The target is a HigA family addiction module antidote protein from Desulfobulbales, and the binder is a 119-residue nanobody, numbered sequentially rather than by an antibody scheme. All structures and outcomes here are computed predictions, untested by experiment.

Target sequence: MGAMHNPPHPGEIIKEDVLEAEGISVTEASRQLGVSRVTLSRLLNGKSGISVDMALRLSQWLGTTPELWLRMQDSCDLWQAGKTKRPKVKPLQSRETTSSPS

Starting nanobody: QVQLVESGGGLVQAGGTLKLSCAASGSISDIYKMAWYRQAPGKQRELVASIFGGRVTRYADSVKGRFTISKDNAENTLYLRMNSLKPEDTAVYYCKAKTMEYGEVLDYWGQGTQVTVSS

Predicted structure:
Amino acid sequence: MGAMHNPPHPGEIIKEDVLEAEGISVTEASRQLGVSRVTLSRLLNGKSGISVDMALRLSQWLGTTPELWLRMQDSCDLWQAGKTKRPKVKPLQSRETTSSPS
Amino acid sequence: QVQLVESGGGLVQAGGTLKLSCAASGSISDIYKMAWYRQAPGKQRELVASIFGGRVTRYADSVKGRFTISKDNAENTLYLRMNSLKPEDTAVYYCKAKTMEYGEVLDYWGQGTQVTVSS
């Protein structure tokens, strides 16, 4: 519904709206989140997605719902996957429809 | 899908205090960032303060130390407490909410509330 947009990767939102806004380093953010710096850096650079565990940590840290983060991840994944061609899949055909031709 | 209604504006003497409110309703679980903007006559609308989630705040340099943004998640209400008001703070103040809905970042705006600071 609405116009198609390139949704931001959740890592970009965290980098810009949290780390840059608060002036805190990746090292300090990873310490506060209780994850390795490598884990957080991969997320911030779009090299990994948000796991359920990370969504729960971010929600406590930032005062969001964990579902917010998971929905952002899904939106990014669907947009990226839509750039790749796929074999066409026909709609499921109802048995009642096929037995009652119009 | 998100409705924003501002209140609390009015006329105040320089040095005075006002507290603006913005009540959010509708699909509010999708809101991840809220902000106050203002627009003075003949000027462009400008960011005053923002809050990401419930905790990460930013302020325009012109209001730092005088204004405080906060959010009551239980009542889904955004606040702007404005202290030490100056005539240059005179503007229509707008509440803004950002959502992520099915792969779209959407902006919602309130109708605005007038703040007038007399010298």

The nanobody starts with all three CDR loops on a largely helical surface. In CDR1, Asp30 and Lys33 form salt bridges with the target's Arg71 and Asp17, while Tyr32 rests on Leu68 and Met72. CDR2 covers the target's Ile13, Val18, Ala21, Leu62 and Trp69, and CDR3 reaches His5, Pro8, Met72 and Ser75.

Each candidate is built from and compared with the reference, meaning the best design so far. Changes always refer to nanobody residues.

## Position 100

Problem: Met100 in CDR3 lies against the target's Pro8 and Met72. True or false: the M100F candidate is predicted to bind less tightly than the reference.

Solution: False; it is predicted to bind more tightly. Phe100 keeps both contacts, adds the target's Arg71 and Ser75, and makes a backbone hydrogen bond to Arg71. The ring probably fills this site more fully, outweighing a lost backbone bond between the nanobody's Gly54 and the target's Leu62. M100F is carried forward.

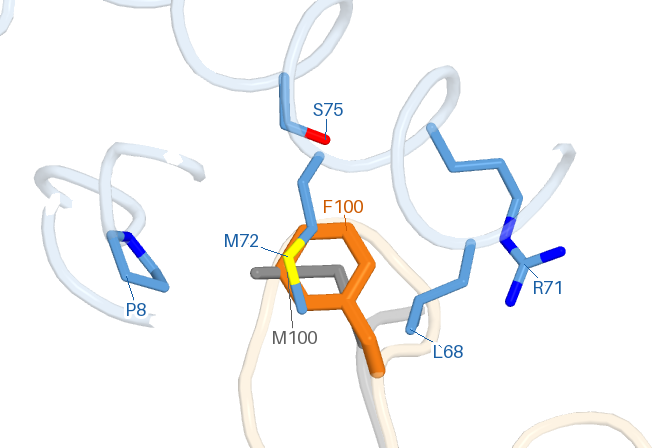
M100F, with the old side chain gray, the new one orange, and target residues including Pro8, Arg71 and Met72 blue. The close-ups each come from a single predicted structure, whose polar contacts are dashed; the text goes by what most predictions agree on, which may be fewer bonds.

## Position 28

Problem: Ile28 in CDR1 has no consistent contact with the target. Is I28T predicted to make a better binder?

Solution: No, a comparable one. Thr28 makes no lasting contact either, which likely explains the indifference. The reference stands.

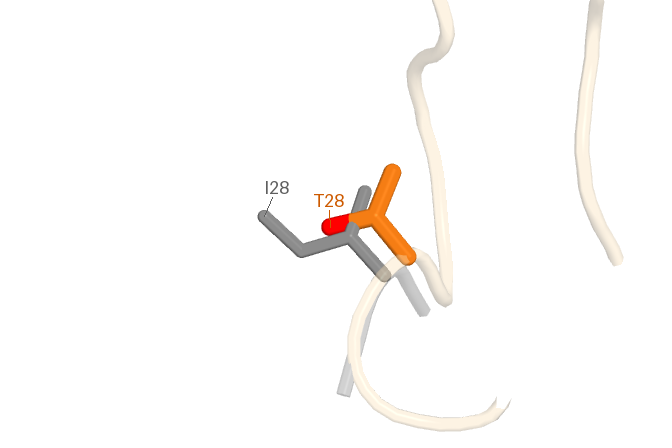
I28T, with no target residue near enough to draw.

## Position 55

Problem: Arg55 in CDR2 hydrogen-bonds to the target's backbone at Gln60 and Trp61 and leans on Leu62. What is the predicted verdict on R55G?

Solution: Detrimental, so it is dropped. Gly55 only grazes Leu62, and neighbouring Val56 loses the target's Val18. New backbone bonds from Gly54 to the target's Leu62 and Gly63 apparently cannot make up for the missing side chain and a floppier loop.

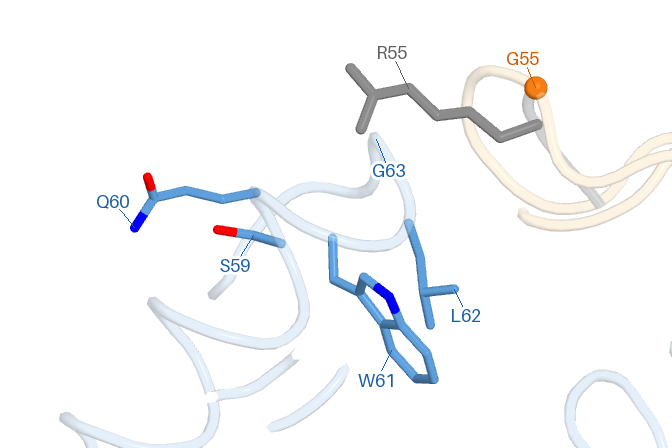
R55G beside the target's Gln60, Trp61 and Leu62.

## Position 100 again

Problem: Phe100 touches the target's Pro8, Arg71, Met72 and Ser75. Which way does predicted binding move with F100D?

Solution: Sharply downward. Asp100 merely brushes Met72 and Ser75, and forms no salt bridge with Arg71. A short, charged group seems a poor substitute for a ring among proline and methionine side chains. Phe100 stays.

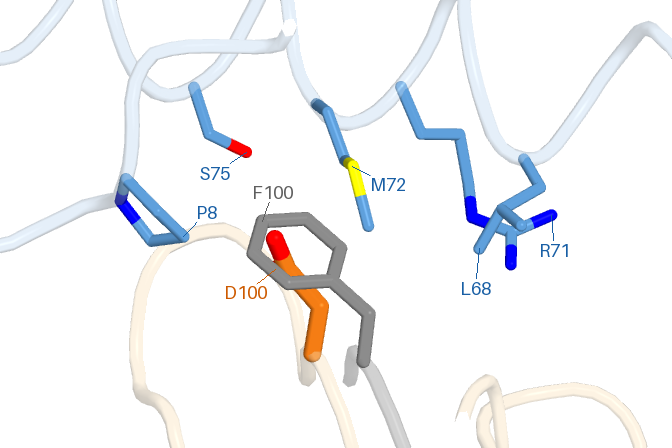
F100D among the target's Pro8, Arg71, Met72 and Ser75.

## Position 105

Problem: Val105 in CDR3 sits on the target's Pro8. How does V105I affect the modelled bound state?

Solution: It is essentially unaltered. Ile105 sits on the same proline, and its extra carbon seems to find nothing more to grip. Val105 stays.

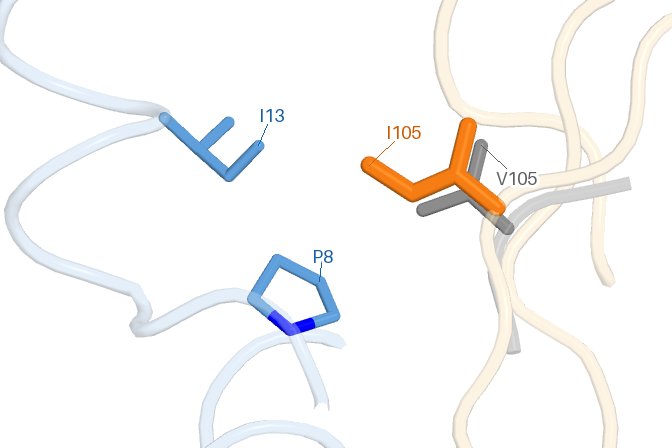
V105I near the target's Pro8 and Ile13.

## Position 52

Problem: Phe52 in CDR2 nestles against the target's Ile13, Asp17, Val18 and Trp69. True or false: F52R is predicted to weaken binding.

Solution: True, and by a wide margin. The candidate cannot be placed on the target with confidence, so its contacts are unknown. Despite the nearby Asp17, this mostly hydrophobic pocket probably resists a buried charge. The change is dropped.

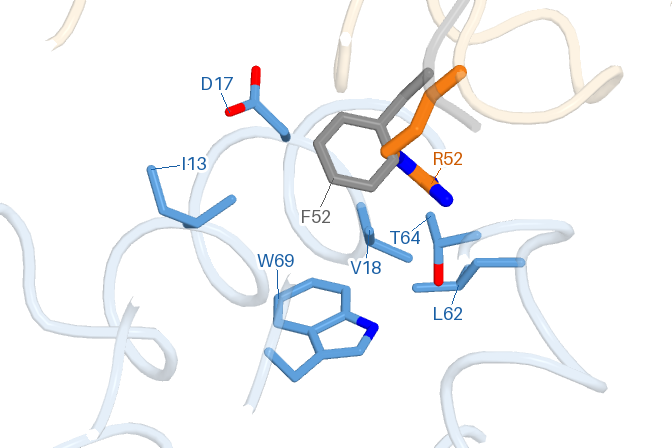
F52R laid onto the earlier design's pose, near the target's Ile13, Asp17, Val18 and Trp69.

## Position 104

Problem: Glu104 in CDR3 has no steady target contact in the current reference. Is the E104R candidate predicted to be the better binder?

Solution: Yes. Arg104 only skims the target's Met4, and Phe100 loses its contact with Pro8, so the contacts do not explain the gain. E104R joins M100F in the reference.

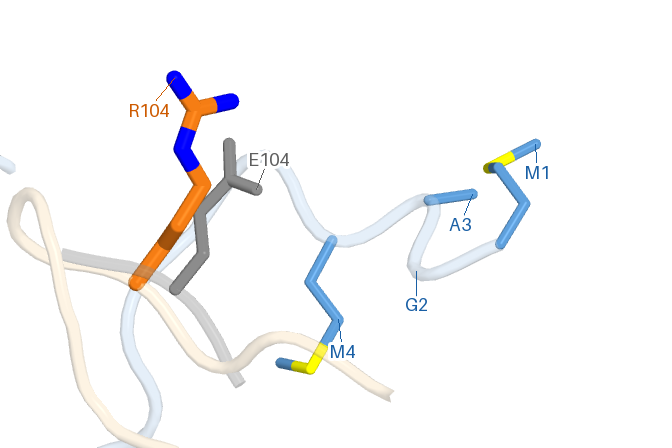
E104R near the target's N-terminal residues, Met1 to Met4.

## Position 30

Problem: Asp30 in CDR1 forms a salt bridge with the target's Arg71. What is the predicted verdict on D30Y?

Solution: Detrimental. Tyr30 lies against Arg71 without the charge pairing, while Phe100 regains Pro8 but loses its backbone bond to Arg71. The ring seems to offer too little in exchange, and Asp30 is retained.

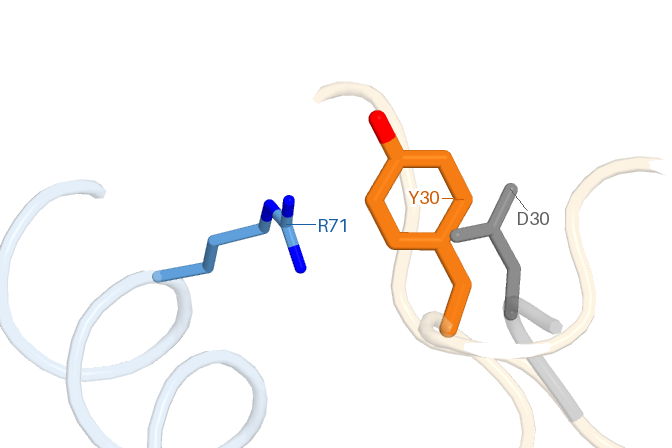
D30Y beside the target's Arg71.

## Positions 30, 58 and 105

Problem: Asp30 pairs with the target's Arg71, Arg58 in CDR2 rests on Ala21, and Val105 on Pro8. Which way does predicted binding move with D30G, R58K and V105T together?

Solution: Downward, and the reference stands. Gly30 and Thr105 scarcely reach their partners, Lys58 has no stable contact, and Phe100 loses its bond to Arg71. Thinner contact at all three sites is a plausible cause, but no single change can be blamed.

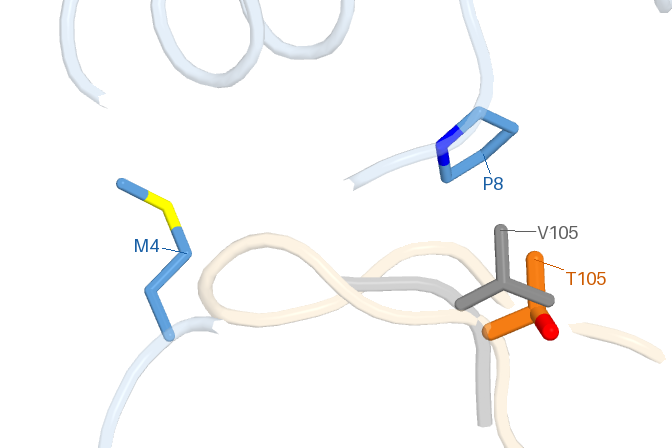
V105T near the target's Met4 and Pro8.

## Positions 30, 54 and 58

Problem: Asp30 and Arg58 still meet the target's Arg71 and Ala21, while Gly54 in CDR2 has no steady partner. How do D30L, G54S and R58L together affect the modelled bound state?

Solution: It is stabilised. Leu30 spreads across the target's Glu67, Leu68 and Arg71, Ser54 makes a backbone-to-backbone bond with Leu62, and Leu58 keeps Ala21. The nanobody's Ser29 and framework Asn73 gain hydrogen bonds to the target's Thr65 and Gly63, and Phe52 reaches Leu62. Broader packing and new bonds probably outweigh losing the salt bridge and Arg55's hydrogen bonds. Credit belongs to the set, and all three changes are carried forward.

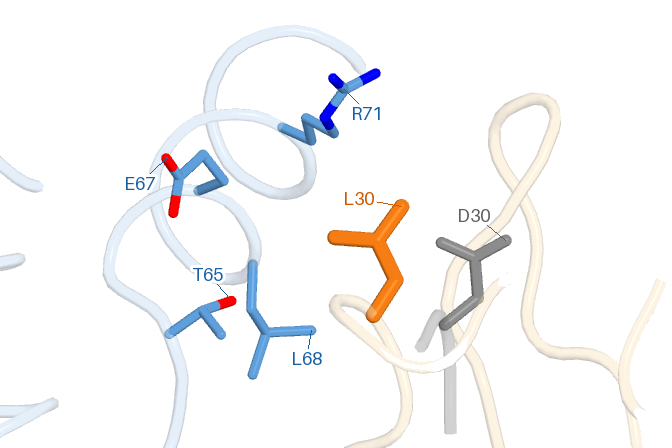
D30L beside the target's Thr65, Glu67, Leu68 and Arg71.

## Position 53

Problem: Gly53 in CDR2 lightly touches the target's Leu62, Gly63 and Thr64. True or false: G53Y is predicted to weaken binding.

Solution: True, severely. Tyr53 reaches the target's Thr64 and Leu68, but Ser29 loses its bond to Thr65, and Leu30 loses Glu67 and Arg71. A side chain here probably wedges the surfaces apart at CDR1's expense. Gly53 stays.

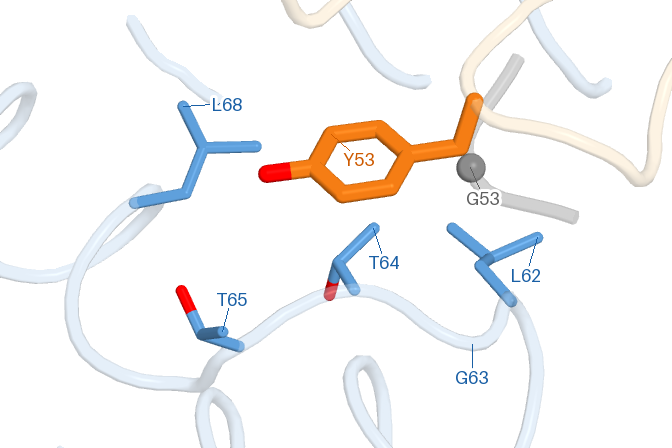
G53Y against the target's Leu62 to Thr65 and Leu68.

## Position 52 again

Problem: Phe52 now contacts the target's Ile13, Asp17, Val18, Leu62 and Trp69. Is F52Y predicted to make a better binder?

Solution: No, a far worse one. Tyr52 keeps those contacts and adds the target's Thr64, yet Ser29 loses Thr65 and Leu30 loses Glu67. As with arginine, the pocket seems to resist a longer side chain with a polar tip, even a single hydroxyl. Phe52 stays.

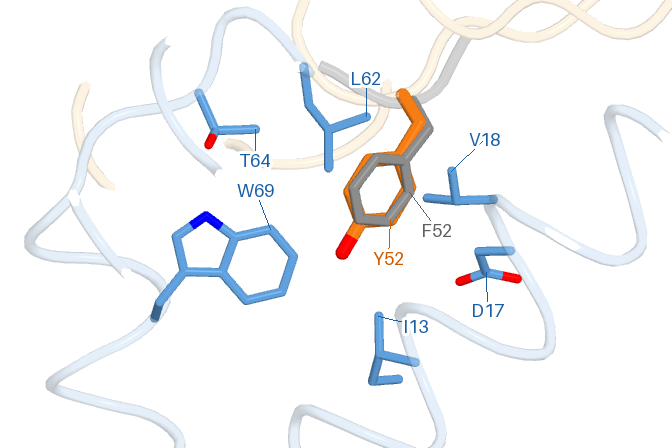
F52Y among the target's Ile13, Val18, Leu62, Thr64 and Trp69.

## Positions 33, 57 and 100

Problem: Lys33 forms a salt bridge with the target's Asp17, Thr57 in CDR2 grazes Glu22, and Phe100 now spans Pro7, Pro8, Arg71, Met72 and Ser75. What is the predicted verdict on combining K33N, T57R and F100M?

Solution: Strongly detrimental, so none is kept. Asn33 loses contact, and Met100 holds only Pro8 and Met72. Arg57 gains a salt bridge with Glu22 and a hydrogen bond to Asp17's backbone, evidently too little to compensate. The earlier comparison of methionine and phenylalanine suggests F100M causes part of the loss.

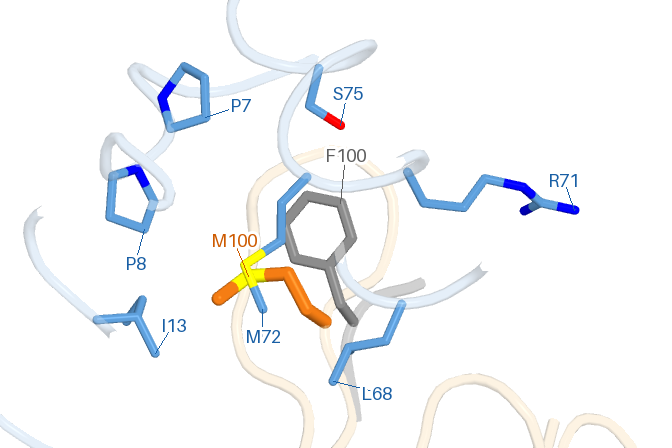
F100M near the target's Pro7, Pro8, Arg71, Met72 and Ser75.

## Positions 56, 102 and 103

Problem: Val56 rests on the target's Val18 and Glu22. In CDR3, Tyr102 has no consistent contact, and Gly103 brushes the target's Met4, His5, Pro7 and Ser75. Which way does predicted binding move with V56L, Y102L and G103Q?

Solution: Downward. Leu56 keeps the same partners, Leu102 finds none, and Gln103 settles on Met4. Lys33's salt bridge to the target's Asp17 disappears, which may explain the decline, though the responsible change is unclear. The reference stands.

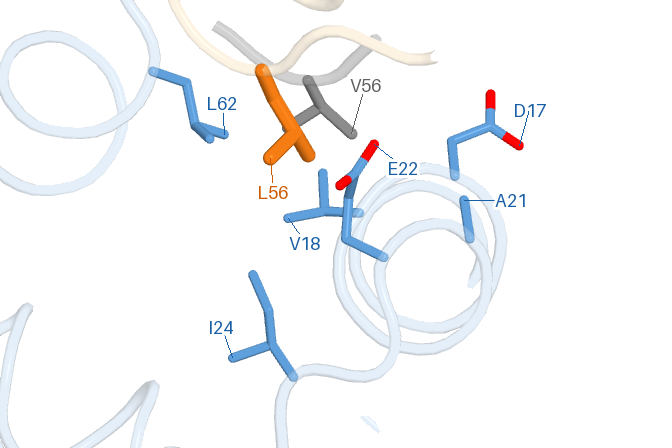
V56L near the target's Val18, Ala21 and Glu22.

## Position 53 again

Problem: Gly53 still lies close to the target's Leu62, Gly63 and Thr64. How does G53L affect the modelled bound state?

Solution: It is greatly destabilised, and no reliable binding arrangement emerges. Together with the tyrosine result, this suggests there is no room for bulk, whether aromatic or aliphatic. Gly53 stays.

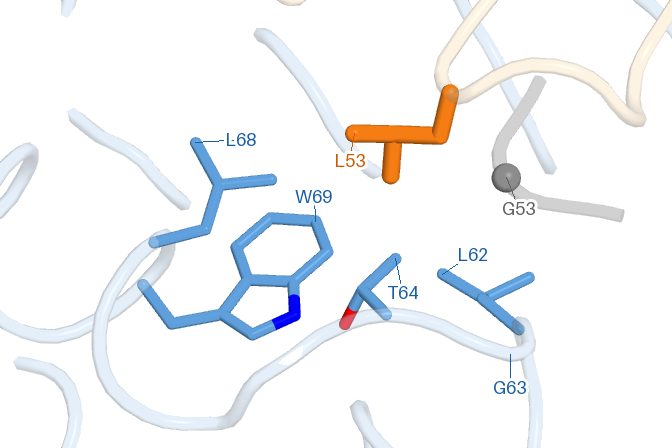
G53L near the target's Leu62, Gly63, Thr64 and Leu68.

## Position 32

Problem: Tyr32 in CDR1 covers the target's Leu68 and Met72. True or false: Y32R is predicted to weaken binding.

Solution: True. Arg32 keeps Leu68 and gains a salt bridge with the target's Asp17, but gives up Met72, while Leu30 loses Glu67 and Arg71. The new charge pair seems worth less than the packing it displaces. Tyr32 stays.

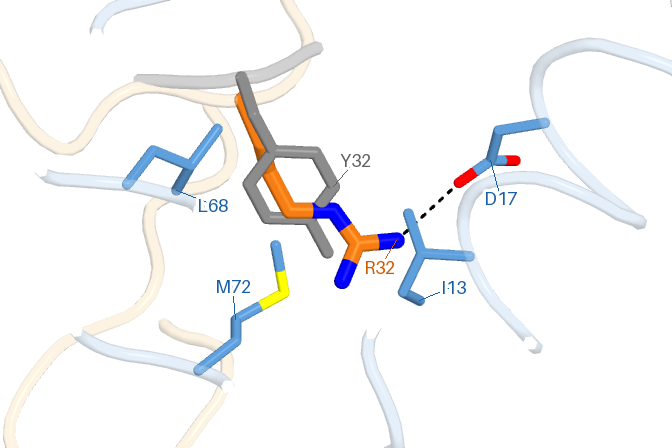
Y32R among the target's Ile13, Asp17, Leu68 and Met72.

## What the target wants

The best design carries D30L, G54S, R58L, M100F and E104R. It is predicted to bind far better than the start, with a confidently modelled interface.

Final nanobody: QVQLVESGGGLVQAGGTLKLSCAASGSISLIYKMAWYRQAPGKQRELVASIFGSRVTLYADSVKGRFTISKDNAENTLYLRMNSLKPEDTAVYYCKAKTFEYGRVLDYWGQGTQVTVSS

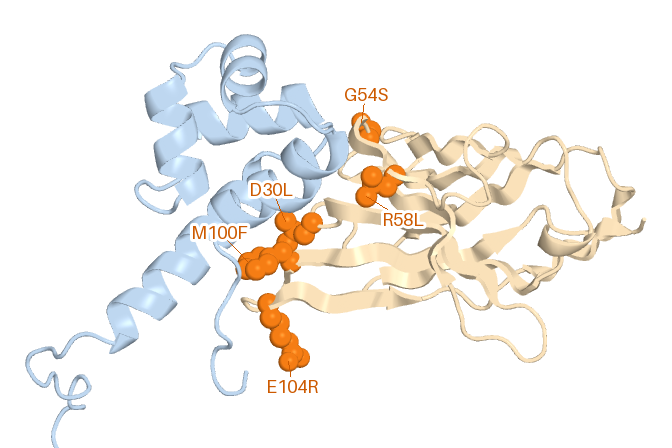
The final complex, with the target pale blue, the nanobody pale orange and the changed side chains as orange spheres.

The predictions favor aromatic rings on the target's hydrophobic patches: Phe52 in the pocket of Ile13, Val18, Leu62 and Trp69, Phe100 between Pro8 and Met72, and Tyr32 over Leu68 and Met72. They also favor tiny Gly53, where the surfaces come close, and arginine over glycine at 55.

At the edges, the nanobody's Leu30, Ser54 and Leu58 are favored as a set. So is Arg104, which hydrogen-bonds to the target's His5 in the final model. Lys33's salt bridge to the target's Asp17 looks worth keeping, although Lys33 was never changed alone. Position 28 tolerates isoleucine or threonine, and 105 valine or isoleucine.

The predictions argue against bulk at 53, a polar tip at 52, tyrosine at 30, and replacing the rings at 32 or 100 with charged side chains. A new contact is a poor bargain here when it unsettles the packing already in place.